Engineer: The target is a bacterial MaoC-like dehydratase.

Target sequence: MSKPDISTLSVGDSIGTQNISFSRADLVRYAGASGDFNPIHWNERFAQEVELPGVIAHGMLTMGAAVQLAVDWVGNPGAVLDYQTRFTKPVLVPDVEAGSVIEVRGVIGALDVAAGTARVDLTVLFNGEKALVKAQAIVRLS

Starting minibinder sequence: MKSEKKKVKGVTIEARPILDSPPSFIVHIVAENEGDEEQSEEAKEILELAKREGGVIMDVEEDKNGNVIEAFIDASEELAREIMESR

Folding the sequences together gives this model.
């Protein structure tokens, strides 16, 4: 499996896009795996009582799903050395089979040739609005 | 504080609580008209207030002339209230 060649990259280059879906079942699975059982992620009545429009995806699930674009690009999840973001807008997940979809776009935000790394800047949209901000991953290329 | 949205001098300002830990707010600022200098100045005043009061500027989008189009601030509840109430 070949990694992208840092010598061929420029800041601003696209690394691609992905659409990622979440169903209510995905949220149940994530709750079990993460130990995060906050009822806003599975209990519609509770979510509405705290003034959300309904059940929302875990912020960390959205964050983890978004970095898959960078993982697929480099071909190795272990190459992601650092990854940070801030959550800005909840991803509402209605109780329908199709669930909800986020759009993920990635660009090269910085290159460090001496270190052999790239910073990937992710744009993550839900219904056309950013769900994450300053979503940045440092990826080892060499 | 609950989510609050208002428009001031053509700038939409929205403060949304973040329910994941730790509790905090995102203040989202959008100029209605890209390139509008008065809207950009209003947005910049809010950004200056945020910087002065310990907010973290997360993302700022500007046009080619340096006019602010959109910005996000990570803010304490106190700062978010100050921003929403002072405008």
């Amino acid at each position: 499996m070949s990694k992208p060649d840092i010598s061929t990259l420029s800041v601003g280059d696209s690394i691609g896009t992905q659409n990622i879906s979440f169903s209510r079942a995905d949220l149940v699975r994530y709750a079990g795996a993460s130990g995060d059982f906050n009822p806003i992620h599975w209990n519609e009545r509770f979510a509405q009582e705290v003034e959300l429009p309904g059940v929302i995806a875990h912020g960390m699930l959205t964050m983890g799903a978004a970095v898959q674009l960078a993982v697929d690009w480099v071909g190795n999840p272990g190459a992601v050395l650092d990854y940070q973001t801030r959550f800005t807008k909840p991803v509402l997940v209605p109780d329908v089979e199709a669930g909800s979809v986020i759009e993920v776009r990635g660009v090269i935000g910085a290159l460090d040739v001496a270190a052999g790394t790239a910073r990937v800047d992710l744009t993550v949209l839900f219904n056309g609005e950013k769900a994450l901000v300053k979503a940045q991953a440092i990826v080892r290329l060499s | 504080m609950k989510s609050e949205k208002k428009k001031v001098k053509g700038v939409t300002i929205e403060a949304r609580p973040i329910l994941d830990s730790p509790p905090s707010f995102i203040v989202h600022i959008v100029a209605e008209n890209e390139g509008d200098e008065e809207q950009s100045e209003e947005a910049k005043e809010i950004l200056e207030l945020a910087k002065r009061e310990g907010g973290v500027i997360m993302d700022v989008e500007e046009d080619k002339n340096g006019n602010v189009i959109e910005a996000f601030i990570d803010a304490s509840e106190e700062l978010a209230r100050e921003i929403m109430e002072s405008r």

Analyst: Every structure and every effect on binding here is a computational prediction, not a measurement.

Engineer: Is predicted binding increased, decreased or unchanged by the binder substitutions D20F+I26D?

Analyst: Decreased. In the starting binder, loop residue Asp20 hydrogen-bonds to the backbone of target Gly59 and rests against Phe87, while Ile26 on strand 3 lies against target Thr88. The variant has no reliable pose. Losing the hydrogen bond or putting a charge at a packing site could be responsible. The starting design remains the baseline.

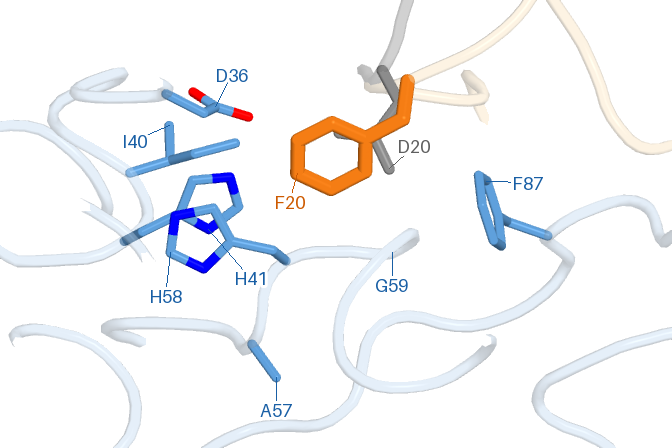
D20F laid onto the earlier pose near target Gly59 and Phe87, with the old side chain gray, the new one orange and target residues blue. Here and below, any dashes link polar atoms that lie close in one sampled model; the discussion ignores those that don't recur across predictions.

Engineer: Would you label D74S a gain, a loss or neutral?

Analyst: A predicted loss. Asp74, on binder strand 5, leans on target Arg86 and forms a salt bridge with it. Serine is shorter and uncharged, so it probably cannot replace that pairing, though the variant's placement is uncertain.

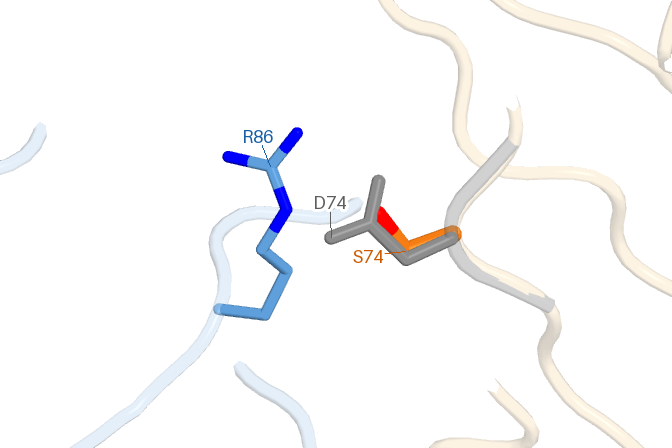
D74S laid onto the earlier pose beside target Arg86.

Engineer: Does R16Q+E70F raise, lower or preserve binding?

Analyst: It lowers predicted binding. Arg16, on binder strand 2, hydrogen-bonds to the backbone and side chain of target Thr88, and Glu70 on strand 5 only grazes target Lys130. No dependable pose emerges. Glutamine may lack arginine's reach, but I cannot separate that from the effect of the phenylalanine.

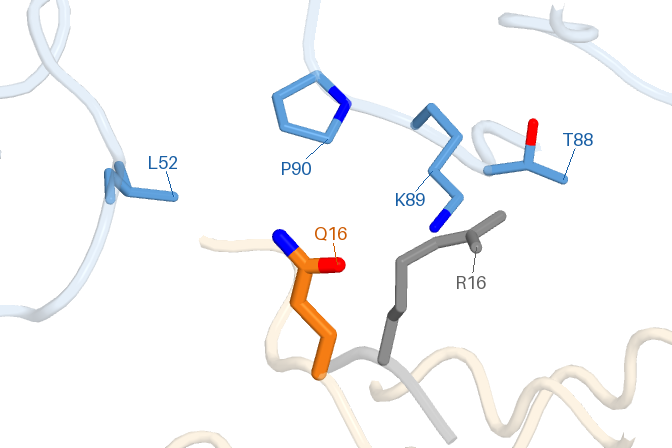
R16Q with target Leu52, Thr88, Lys89 and Pro90.

Engineer: Does I18V do anything to binding at all?

Analyst: Yes, it is predicted to strengthen it. Binder loop residue Ile18 sits against target Phe87 and Thr88, whereas the smaller valine just brushes Arg86 and Phe87. Binder Asp20 loses its hydrogen bond to target Gly59, and binder Arg16 comes near the like charge of target Lys89. These contacts do not explain the gain. I18V joins the baseline.

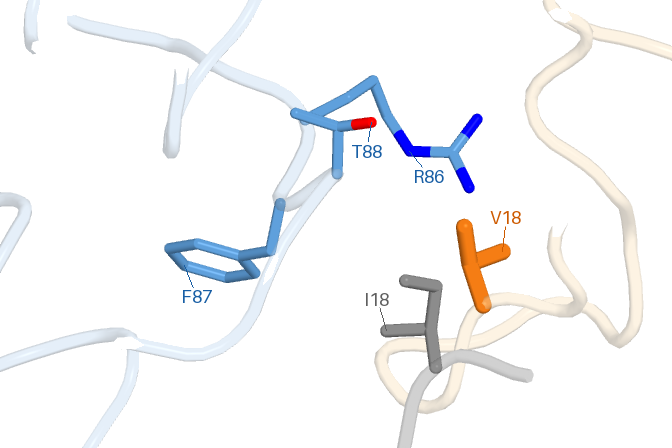
I18V with target Arg86, Phe87 and Thr88.

Engineer: Does D20S+M58V+F72H leave affinity intact?

Analyst: No, predicted affinity drops sharply. In this baseline, binder Asp20 forms a salt bridge with target Arg86 and touches Phe87. Met58 on binder strand 4 covers target Val133 and Lys134, and Phe72 on strand 5 covers target Lys130 and Val133. The variant cannot be placed with confidence. Removing a charge while shrinking the hydrophobic face plausibly costs too much.

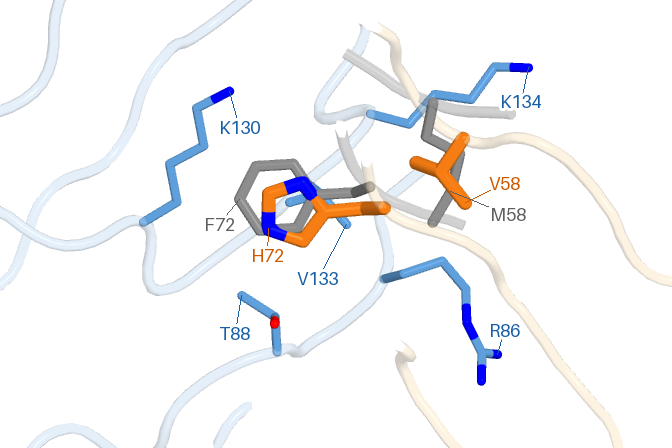
M58V and F72H with target Lys130, Val133 and Lys134.

Engineer: How would you classify binding with I26V+D59A+F72N?

Analyst: Greatly decreased in the prediction, with no trustworthy pose. Asp59, on binder strand 4, pairs with the charge of target Lys130, touches Val133 and hydrogen-bonds to the Lys134 backbone. Alanine's side chain can make neither polar interaction. The other substitutions trim binder Ile26 over target Thr88 and remove the binder's Phe72 ring, so the blame may be shared.

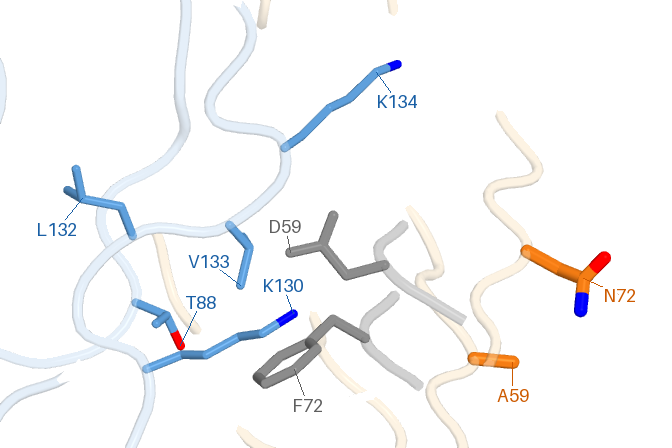
D59A and F72N laid onto the earlier pose near target Lys130, Val133 and Lys134.

Engineer: Is L19V+D20F a gain, a loss or neutral?

Analyst: A computed loss. Binder loop residue Leu19 has no consistent target contact in this baseline, while its neighbour Asp20 meets target Arg86 and Phe87. Phenylalanine cannot keep the salt bridge, and the pose is too uncertain to show whether anything replaces it.

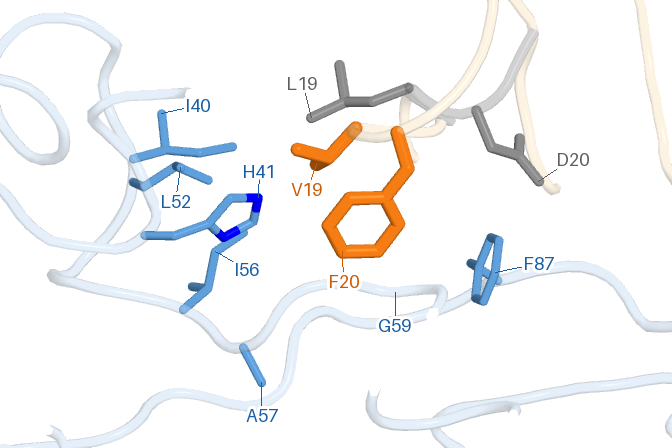
L19V and D20F with target Leu52, Ile56, Gly59 and Phe87.

Engineer: Tell me whether A31P raises, lowers or preserves binding.

Analyst: It lowers modelled binding. Neither alanine nor proline at this strand 3 position steadily touches the target, and binder Glu70 even gains a salt bridge to target Lys130, so the contacts offer no explanation. Proline lacks a backbone amide hydrogen and may disturb the binder's sheet.

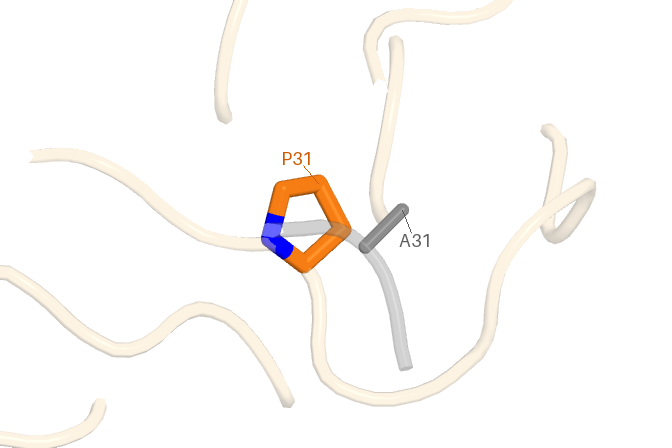
A31P, with no target residue close enough to draw.

Engineer: Does D20F+F25I+I26V affect binding at all?

Analyst: Yes, it is expected to weaken it. The variant gives up the charge that binder Asp20 offers target Arg86 and shortens binder Ile26 beside target Thr88. Phe25, on binder strand 3, makes no lasting target contact but might support the fold. Without a credible pose, the cause stays open.

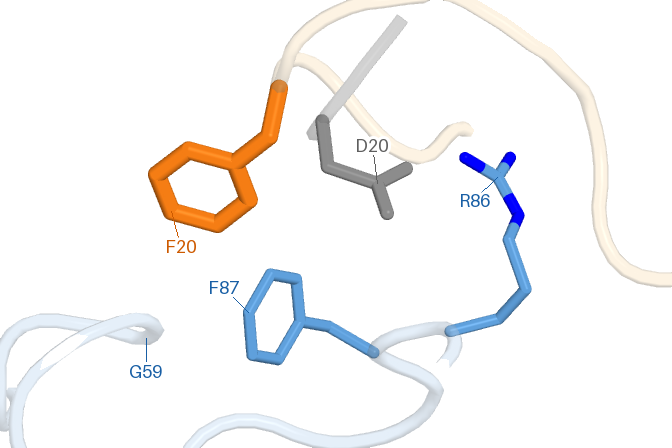
D20F with target Gly59, Arg86 and Phe87.

Engineer: Is affinity intact with D74W?

Analyst: No, predicted affinity falls a long way. Tryptophan cannot reproduce the salt bridge from binder Asp74 to target Arg86. Its bulk may also crowd the site, although there is no firm pose to confirm that.

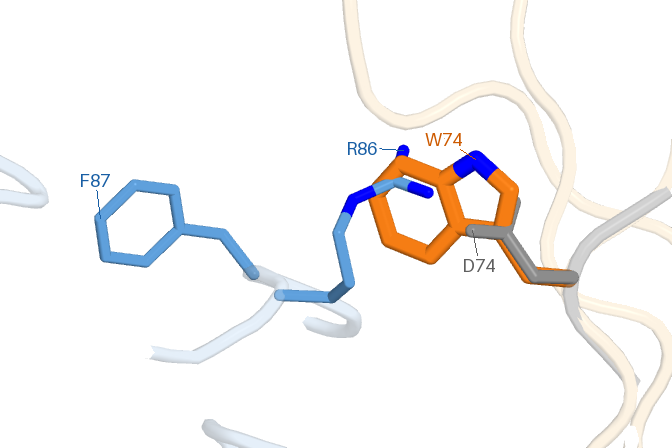
D74W laid onto the earlier pose beside target Arg86 and Phe87.

Engineer: And with D74V, is binding increased, decreased or unchanged?

Analyst: Predicted binding is greatly decreased, and the placement is again unresolved. Small polar, large aromatic and branched hydrophobic replacements all do worse than binder Asp74. That suggests the common problem is losing the negative charge opposite target Arg86.

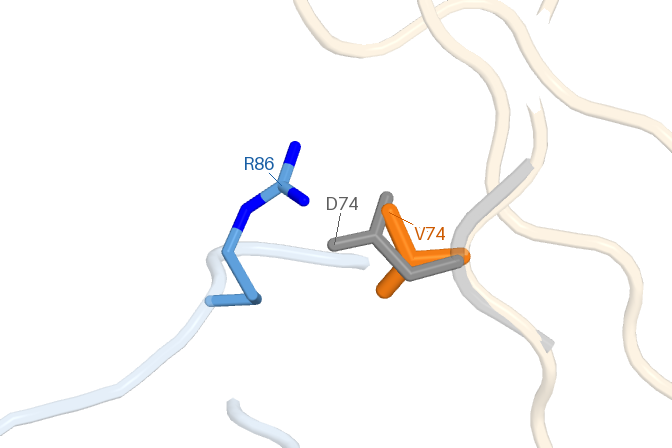
D74V laid onto the earlier pose beside target Arg86.

Engineer: Which label fits S24T+D59Q: gain, loss or neutral?

Analyst: A large predicted loss. Binder loop residue Ser24 hydrogen-bonds to target Arg86, and binder Asp59 engages target Lys130, Val133 and the Lys134 backbone. Threonine keeps a hydroxyl but adds a branch, while glutamine is longer than aspartate and neutral. Losing the Lys130 salt bridge is a plausible cause, but the pose is unsettled and neither substitution is tested alone.

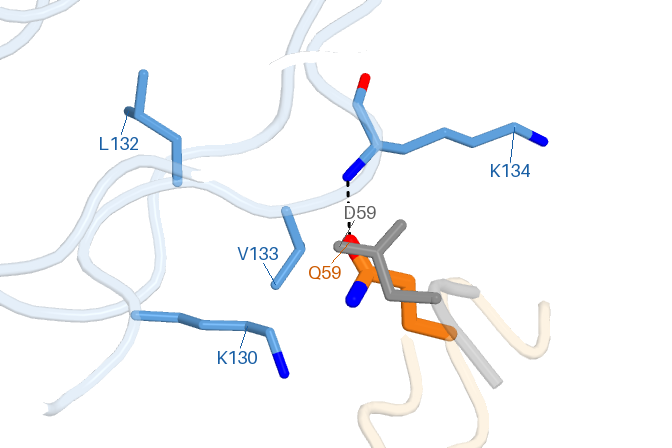
D59Q with target Lys130, Val133 and Lys134.

Engineer: Does L19V+S24G+V56D raise, lower or preserve binding?

Analyst: It raises predicted binding. On binder strand 4, Val56 hardly reaches target Lys134, whereas Asp56 forms a salt bridge with it. Binder Val19 settles against target Leu52, a contact the baseline's leucine lacks. Gly24 gives up serine's hydrogen bond to target Arg86, but the backbone of binder Pro22 picks one up, and binder Asp20 regains its bond to target Gly59. Charge pairing and a better seated loop may both help. All three substitutions enter the baseline.

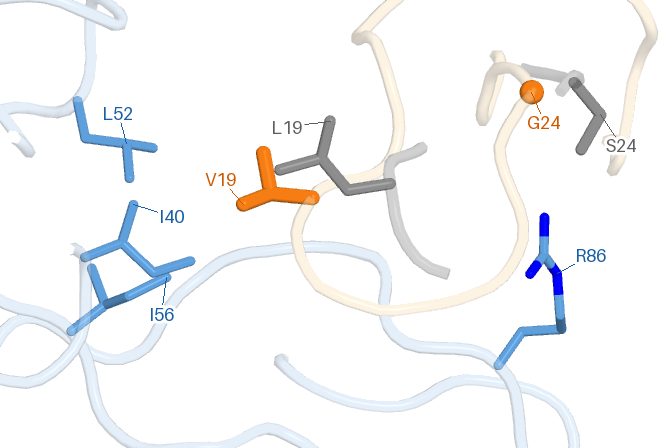
L19V and S24G with target Ile40, Leu52, Ile56 and Arg86.

Engineer: Does D59Y do anything to binding?

Analyst: Yes, it weakens it in the prediction. Tyrosine still lies against target Lys130 and Val133, but loses aspartate's salt bridge to Lys130 and hydrogen bond to the Lys134 backbone. Target Thr88 loses its side-chain hydrogen bond with binder Arg16 and its packing with binder Ile26, and the binder's Pro22 lets go of target Arg86. New salt bridges, from binder Asp56 to target Arg86 and binder Glu61 to target Lys130, apparently do not compensate.

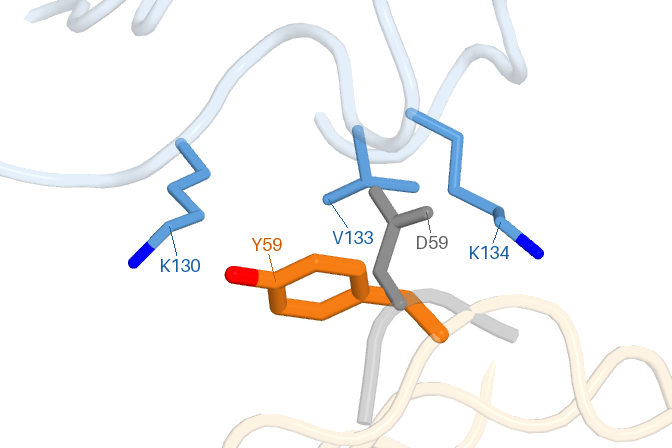
D59Y near target Lys130, Val133 and Lys134, with the old binder laid onto the new pose.

Engineer: Does D56E leave affinity intact?

Analyst: Yes, predicted affinity is about the same. Glutamate makes the same salt bridge to target Lys134 as aspartate, so this position seems to tolerate either length of acidic side chain. The baseline keeps Asp56.

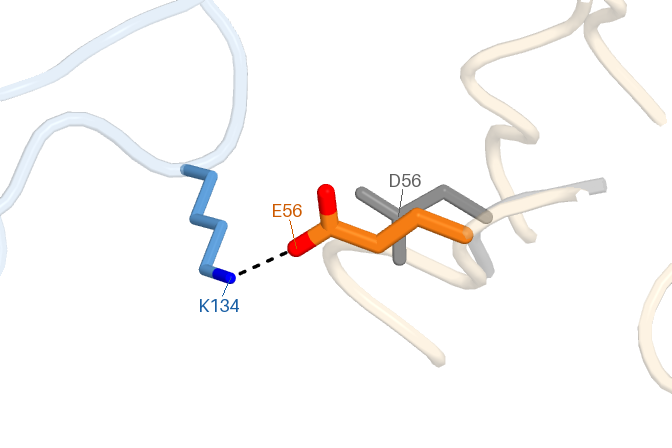
D56E with target Lys134.

Engineer: How would you classify the effect of D20Y+P22L+A75I?

Analyst: Computed binding is greatly decreased. In the baseline's loop, Asp20 bonds to the target Gly59 backbone despite sitting near the like charge of target Asp36, and Pro22 bonds through its backbone to target Arg86. Ala75, on binder strand 5, has no regular target contact. The variant finds no convincing pose. Three larger side chains, or the loss of proline's rigidity, might distort the loop or the fold.

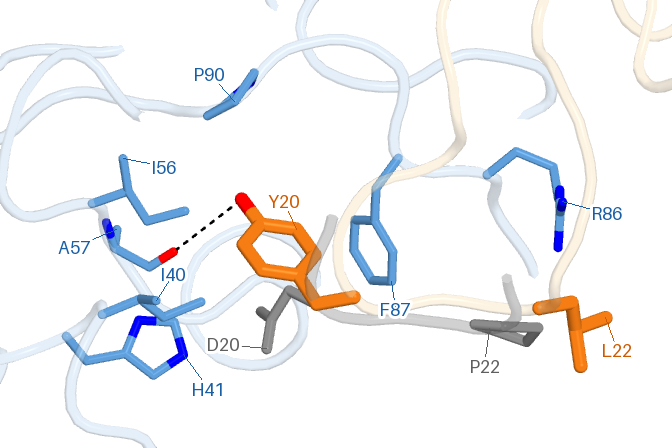
D20Y and P22L with target Ile56, Arg86, Phe87 and Pro90.

Engineer: Is V18N+D20F a gain, a loss or neutral?

Analyst: A large predicted gain, and it becomes the baseline. Binder Asn18 only skims target Phe87, much as valine does. Phe20 gives up aspartate's bond to target Gly59, removes the like charge near target Asp36, and lies along target Phe87, Thr88, Lys89 and Pro90.

The pose shifts. Binder Val19 reaches target Pro90, binder Met58 meets target Thr88, and binder Asp56 switches from target Lys134 to Arg86. Binder Pro22 loses its hydrogen bond and Ile26 its packing. The aromatic contact plausibly helps, but D20F also appears in three variants that fare worse, so any benefit seems to depend on its neighbours, perhaps Asn18 or the previously adopted substitutions.

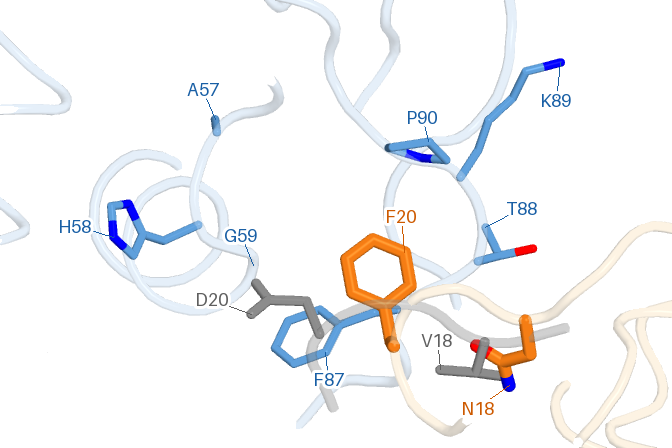
V18N and D20F with target Gly59, Phe87, Thr88, Lys89 and Pro90.

Engineer: Which design is best overall?

Analyst: That last variant, which carries I18N+L19V+D20F+S24G+V56D relative to the start. It is predicted to bind far better than the starting design, and its modelled interface is confident.

Final sequence: MKSEKKKVKGVTIEARPNVFSPPGFIVHIVAENEGDEEQSEEAKEILELAKREGGDIMDVEEDKNGNVIEAFIDASEELAREIMESR

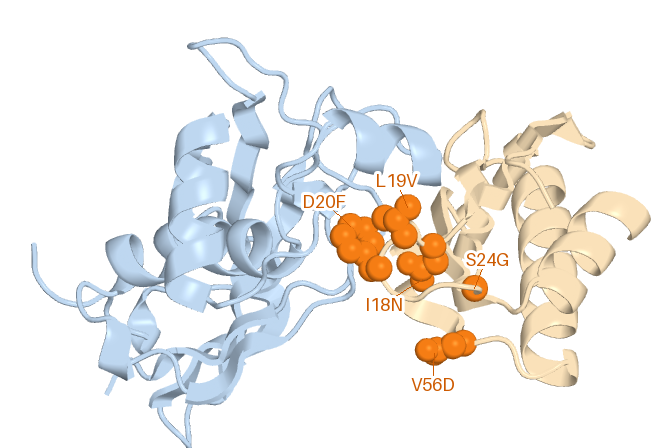
The whole final complex, with the target pale blue, the binder pale orange and side chains that differ from the start as orange spheres.

Engineer: What does this target want from a binder?

Analyst: The predictions favor acidic side chains facing the target's basic loop residues. Binder Asp74 against target Arg86 has the clearest support. Binder Asp56 joins it there, and glutamate does about as well at position 56 in the earlier pose. Binder Glu61 and Glu70 pair with target Lys130. Aspartate is also preferred at binder position 59, although in the final pose it rests on target Val133 and Lys134 without a salt bridge.

Between those charges, the predictions favor a hydrophobic face, with binder Met58 and Phe72 over target Thr88 and Val133, and a long hydrogen-bond donor, binder Arg16, reaching Thr88. Evidence for these comes from contacts and combined substitutions only. In the binder loop, they favor Val19 against target Leu52 and Pro90, and Phe20 along target Phe87 to Pro90, in the company of binder Asn18 and Gly24.

They argue against removing the binder's charge at 74 or 59, shrinking its hydrophobic face, putting proline into strand 3 at position 31, or assuming that an aromatic residue at 20 helps regardless of its surroundings.